The target is a DUF3575 domain-containing protein from Spirosomataceae.

Target sequence: MIKKIVSITSFLIFLSALSSWAQLYKSALGIRIGDSQGINYKTFVASKNAIEGILTIDNGGFGITGLYEIHGAAFSSRDFNWYIGGGGHLYSYGNGYYHHNNGLVVGLDGIIGIEGKIRSIPLAIGLDWKPAFNIINASSLHTNAIGLSVRYCF

Starting binder: DEYEELLEVFERELERLEERLEEDPDDDVFIELLIVLTASVLATNIVSKKYRNHNGDDNDHYKKLYKRYPGVTIKSFLALFAYIFRRDDN

The predicted pose of the binder on its target:
Amino acid sequence: MIKKIVSITSFLIFLSALSSWAQLYKSALGIRIGDSQGINYKTFVASKNAIEGILTIDNGGFGITGLYEIHGAAFSSRDFNWYIGGGGHLYSYGNGYYHHNNGLVVGLDGIIGIEGKIRSIPLAIGLDWKPAFNIINASSLHTNAIGLSVRYCF
Amino acid sequence: DEYEELLEVFERELERLEERLEEDPDDDVFIELLIVLTASVLATNIVSKKYRNHNGDDNDHYKKLYKRYPGVTIKSFLALFAYIFRRDDN
């Protein structure tokens, strides 16, 4: 009885510390470097909720990733967010790399990251870890998944 | 080995850049910080892949590096923003 109440209360206090200041921008278009590199688009659909898309250009492949993210303030700062999210991807591998001309690799993605908005110019720089779980036409888990994003905010 | 030496290079370069900013806060180190951050992201992904793909003594080696590399990457990111915010407040 008392242990459940203490646990819920502690979690609610923790959540309230995370609840202020979220979106750093309305929309942003940029690049992602590292894992799943390519073109990145993120737009906030609510003050703390964003949708991110990644067009991946990789050796032997091309893909699209969609992510739904929940953002919150990091370091008690208006210029930094943490975020956590999930989504899915569709990858089509090109000529000869995996010999899957007609197959799409479909999977799920998680993401956690931090992002900072530069005050003086409309840029945001983010660091994230985006693990990927291939499910269709492959069965694999990819955790070497750190990316760096530079986003132009508008 | 190569990746342990590279890790030490990242740590040393980050310390050197921080020292340059202490000596001259107007020093322009944006590109150097961005290079260190970008390289550390790439190296962290490579070490993570090597940890997943190896067994035995090599796996224990990459397991140690796998634990250390994310720390350097995060330090590099925070250093870049500390530099940016210092310049913006001036």

Every structure and outcome here is a computed prediction, not a laboratory measurement.

True or false: with L78F, F81M and F85Y in helix 3, the binder is predicted to bind less well than the starting design. False; it is predicted to bind better, and becomes the parent sequence. L78 packs against the target's F75, whereas F78 also reaches F80 and I114. M81 keeps the old partners, and Y85 adds a hydrogen bond to the target's K117 backbone. Fuller hydrophobic packing and the new hydroxyl may both help.

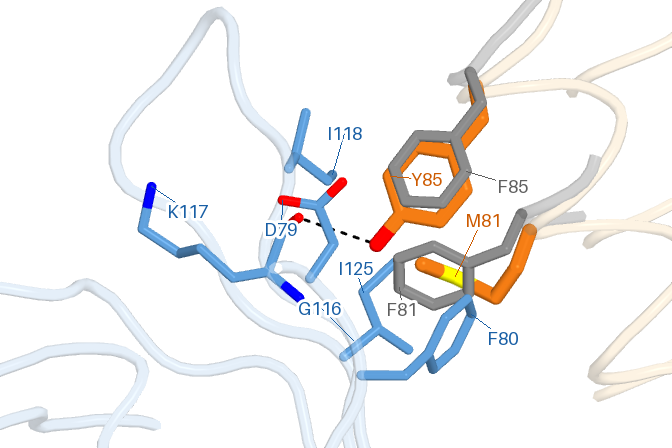
F81M and F85Y, with old side chains gray, new ones orange, and target residues including F80, K117 and I125 blue. Throughout, dashed lines are the polar contacts of just the one model drawn; the text goes by what most predictions agree on, which may be fewer bonds.

How do R52Y and Y85L alter the way the binder recognises the target? Predicted recognition worsens, so the parent stays. In helix 2, R52 hydrogen-bonds to the target's H142 and N144, while Y52 only grazes L141 and T143. L85 still meets the target's D79 and F80 but has no hydroxyl for the K117 backbone. Either loss could matter.

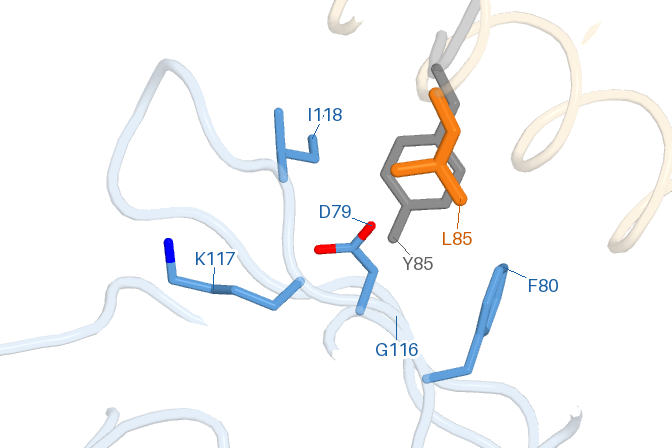
Y85L beside target residues D79, F80 and K117.

Is the mutant with V41M, L42H, K49T and Y66Q a stronger or weaker binder than the parent sequence? Much weaker, by prediction, and it is dropped. In the parent, V41 rests on the target's I146 and K49 on N144, while L42 and Y66 make marginal contact. The mutant cannot be placed reliably, so crowding by the longer methionine is only a guess.

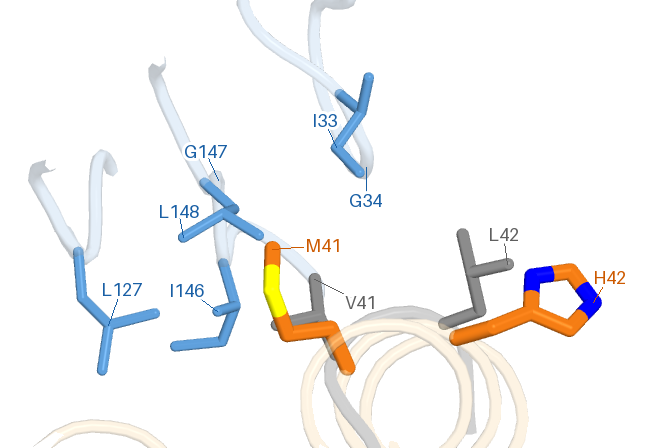
V41M and L42H laid onto the parent's pose, near target residues I33, G34 and I146.

Is the K50I, D88N mutant expected to keep, gain or lose binding? It is likely to gain a great deal, and becomes the parent. Position 50 has no lasting target contact either way. Near the end of helix 3, D88 hydrogen-bonds to the target's S120 and R119 backbone; N88 bonds to D79 and the K117 and R119 backbones. A neutral amide that donates hydrogen bonds plausibly suits acidic D79 better than another acid. The binder's F30 also settles onto the target's I118 and I125, though some packing on I146 and F80 is lost.

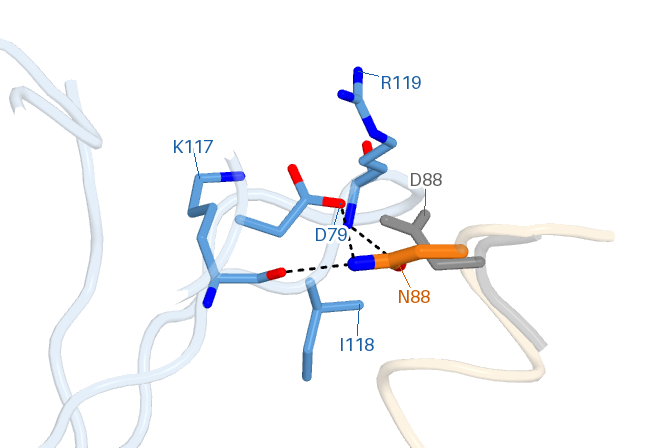
D88N near target residues D79, K117 and R119, with the old binder laid onto the new pose.

True or false: with F78M and M81F, modelled binding falls below that of the parent sequence. True, far below, and both swaps are discarded. M78 keeps the target's F75 but loses I114. F81 touches more of the target than M81, yet the binder's F30 and L80 come away from the target's I125. Perhaps the rigid ring gains its contacts at its neighbours' expense.

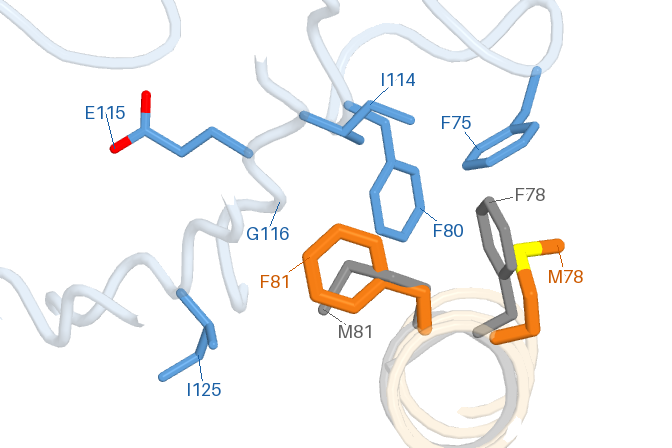
F78M and M81F among target residues F75, F80, I114 and I125.

How do F30R, K49E, F77N and N88H alter recognition? It worsens sharply in the prediction, and the parent stands. No dependable complex emerges. Polar side chains replace F30, which covers the target's I118 and I125, and F77, which covers I114, G126 and L127. That probably costs hydrophobic burial, and histidine may not reproduce N88's hydrogen bonds.

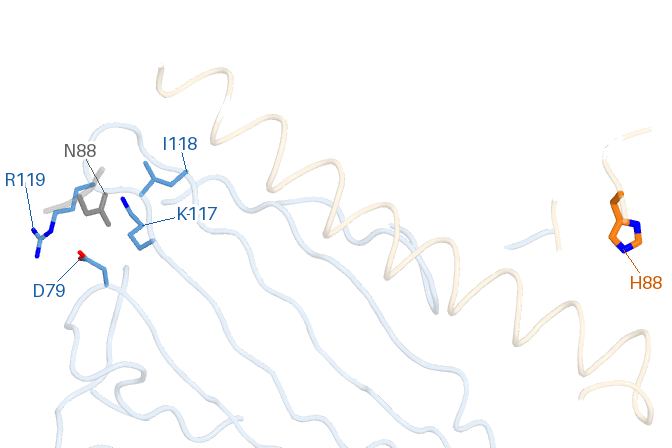
N88H laid onto the parent's pose, near target residues D79, K117 and R119.

Is the T38A, D60E, R87A mutant a stronger or weaker binder than the parent sequence? Neither; it is predicted to be about on par, and is not adopted. T38 in helix 2 packs against the target's I33, whereas A38 only brushes I33 and L148, suggesting that this packing is dispensable. Positions 60 and 87 make no consistent contact before or after.

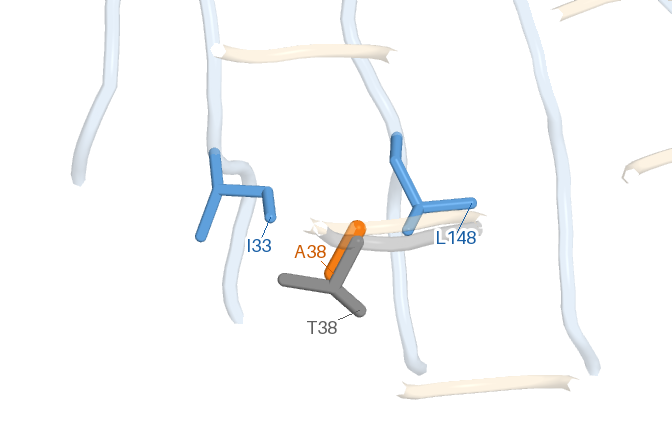
T38A beside target residues I33 and L148.

Should we expect L37K with M81Q to keep, gain or lose binding? A large loss is expected, so the parent remains. L37 lies against the target's L148, and M81 against F80 and I125. The mutant's placement is uncertain, but burying a charge and an amide on these oily surfaces is probably costly.

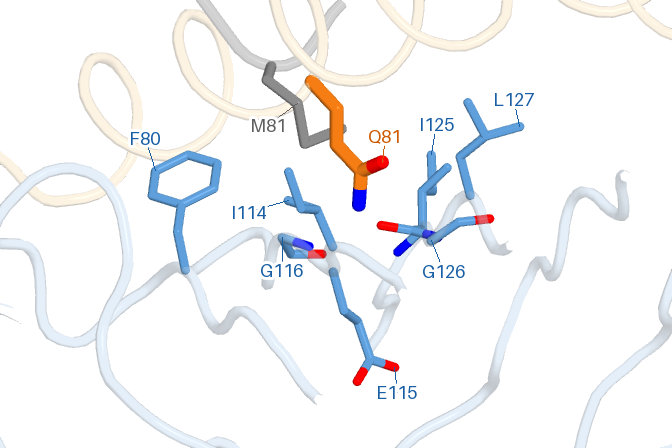
M81Q laid onto the parent's pose, near target residues F80, I114 and I125.

True or false: F30L, T44N, N45H and N88Y leave predicted binding below the parent's. True, by a wide margin, and none is kept. L30 loses hold of the target's I118 and I125, and Y88 merely skims R119 and S120, without N88's hydrogen bonds. H45 bonds to the target's backbone at G34 instead of I146, while position 44 stays peripheral. The losses at 30 and 88 seem the likeliest causes.

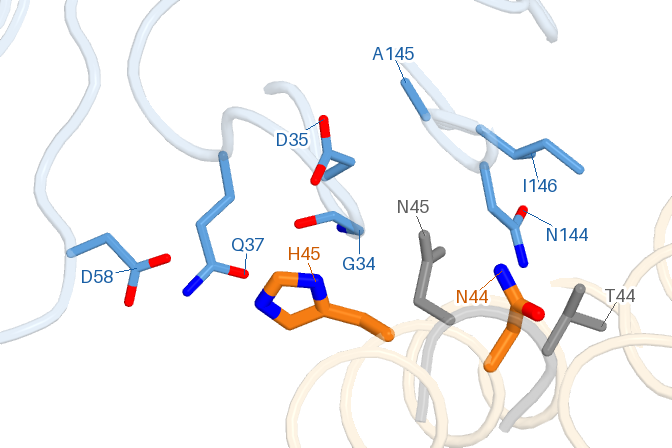
N45H and T44N near target residues G34, D35, N144 and I146.

How do V41Y and N45G, both in helix 2, change recognition? Modelled recognition becomes much worse, and the mutant is set aside without a trustworthy structure. In the parent, V41 meets the target's L148, and N45 packs against G34 and D35 while bonding to the I146 backbone. Tyrosine may be too bulky here; glycine removes the amide and tends to loosen helices.

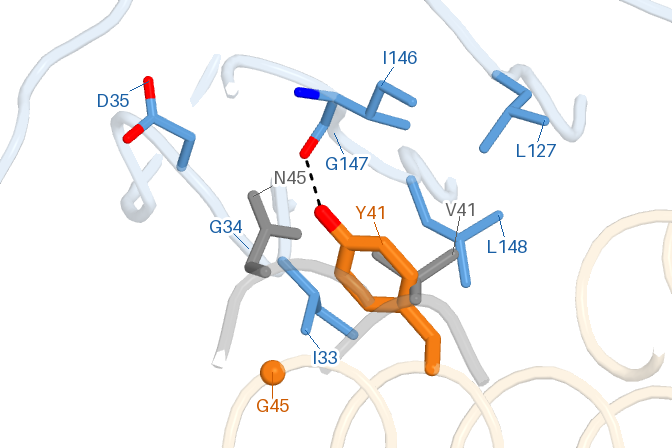
V41Y and N45G near target residues G34, D35, I146 and L148.

Do F30M, L34Q, V41Q and F77M make a stronger or weaker binder than the parent sequence? A far weaker one is predicted, and the parent is retained. The new contacts cannot be read with confidence. The swaps remove the rings covering the target's I118, I125, I114 and L127 and put glutamines near L148, plausibly eroding the hydrophobic interface.

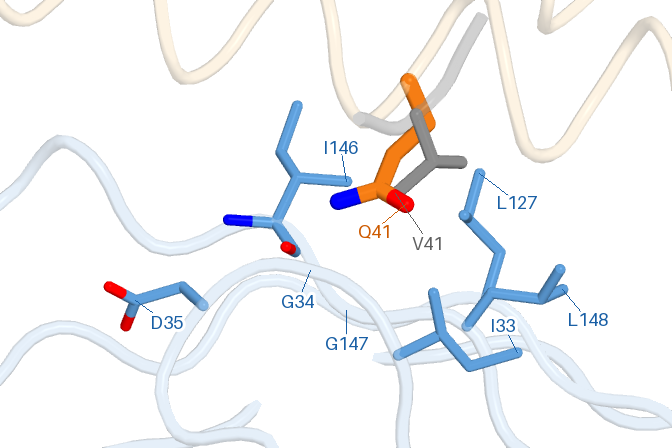
V41Q laid onto the parent's pose, near target residues I33, I146 and L148.

Is the K49N, Y85R, N88A mutant expected to keep, gain or lose binding? It is likely to lose heavily, and is dropped. Y85 packs against the target's F80, whereas R85 brings a positive charge close to R119, where repulsion is likely. A88 gives up the hydrogen bonds of N88. Position 49 grazes the target's N144 either way.

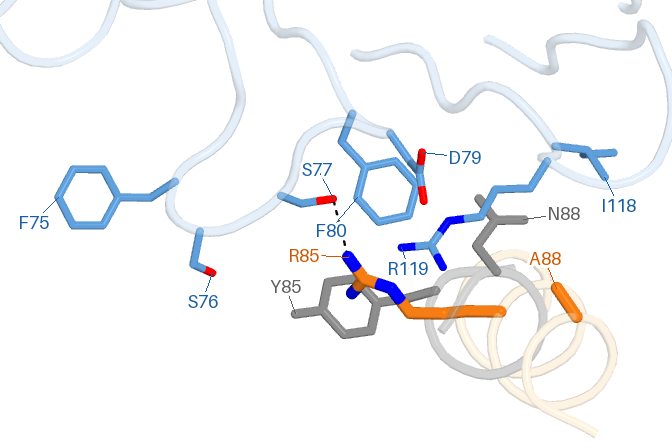
N88A and Y85R near target residues D79, F80 and R119.

True or false: with F30A, L34Y, T44V and S48F, the binder is expected to bind less well than the parent sequence. True, much less well, so these helix 2 swaps are discarded. Alanine removes the ring that lies on the target's I118 and I125, while the new rings may crowd L148 and N144. Without a reliable complex, this remains conjecture.

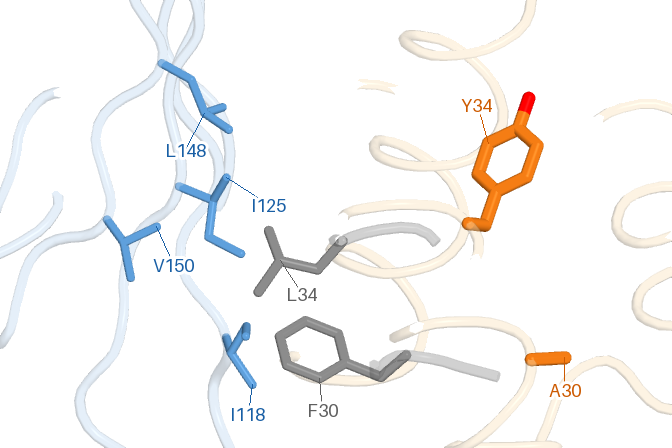
F30A and L34Y laid onto the parent's pose, near target residues I118, I125, L148 and V150.

How do S48P and N88D alter recognition? Predicted recognition deteriorates greatly, and the parent holds. D88 bonds to the target's S120 instead of D79, K117 and R119, and the binder's F30 leaves I118 and I125. This reverses the earlier contact gains and supports a role for N88. However, P48, though still against the target's N144, may also strain helix 2.

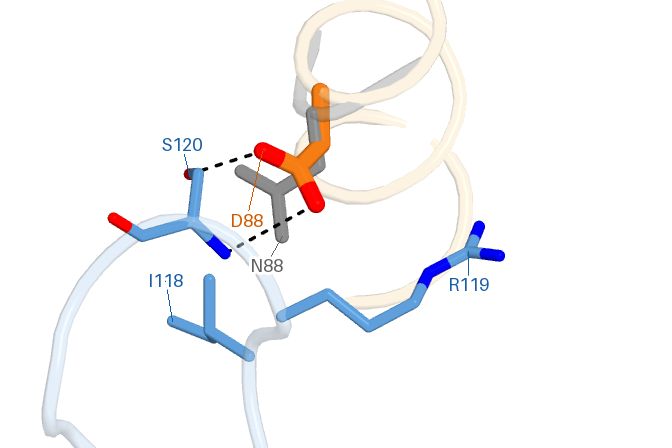
N88D near target residues I118, R119 and S120, with the old binder laid onto the new pose.

Is the mutant with D24S, L42V, P70L and Y83W a stronger or weaker binder than the parent sequence? Stronger, by prediction, and it becomes the parent. In helix 3, P70 and Y83 have no stable partners, but L70 reaches the target's I146 and W83 reaches I118. This added hydrophobic cover probably outweighs V42's lighter touch on the target's I33. Loop position 24 remains out of steady contact.

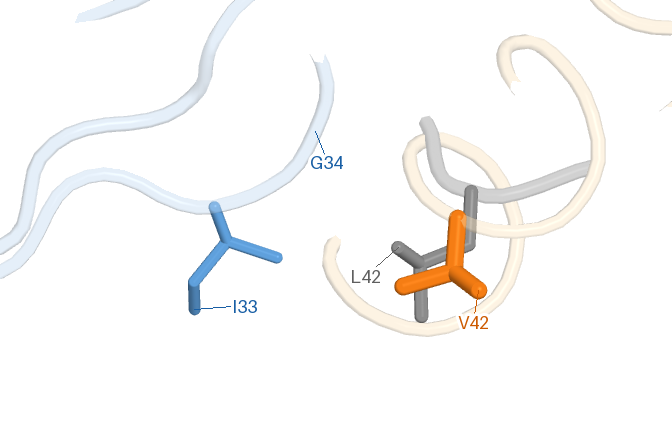
L42V beside target residues I33 and G34.

Are T38E, F77Y, L80I and I84R together expected to keep, gain or lose binding? A large loss is expected, and they are not kept. E38 still meets the target's I33, and Y77 even adds hydrogen bonds to the G116 and I125 backbones. But I80 hardly reaches the target's I125, R84 trades F80 and G116 for a bond to S120, and the binder's F30 loses its packing. The new polar contacts apparently cannot repay the lost burial.

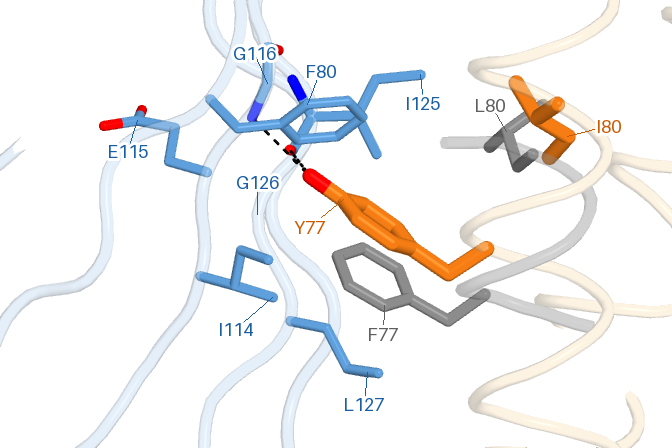
F77Y and L80I among target residues I114, G116, I125 and L127.

The best design carries D24S, L42V, K50I, P70L, L78F, F81M, Y83W, F85Y and D88N, and is predicted to bind far better than the start.

Final binder: DEYEELLEVFERELERLEERLEESPDDDVFIELLIVLTASVVATNIVSKIYRNHNGDDNDHYKKLYKRYLGVTIKSFFALMAWIYRRNDN

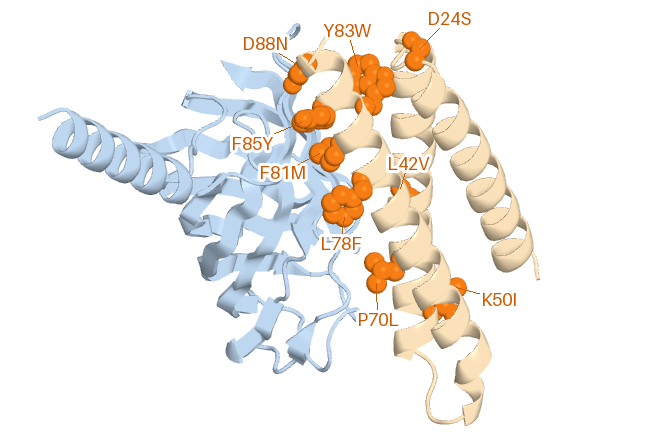
The whole final complex, with the target pale blue, the binder pale orange and side chains that differ from the start as orange spheres.

The predictions favor a binder that covers the target's strands with hydrophobic side chains and hydrogen-bonds at the edges, although no swap is tested alone. On helix 3, that means aromatic F77 and F78 on the target's I114, flexible M81 against F80 and I125, and support from the binder's L70, L80, W83, I84 and Y85. On helix 2, it means a ring at 30 over the target's I118 and I125, with aliphatic L37 and V41 on L148. At the edges, the predictions favor a neutral amide at 88 for the target's D79 and nearby backbone, and polar S48, R52 and Y66 for H142 and N144. They disfavor mutants that put charged or polar groups into the hydrophobic centre, a positive charge at 85, an acid at 88, or glycine or proline within helix 2.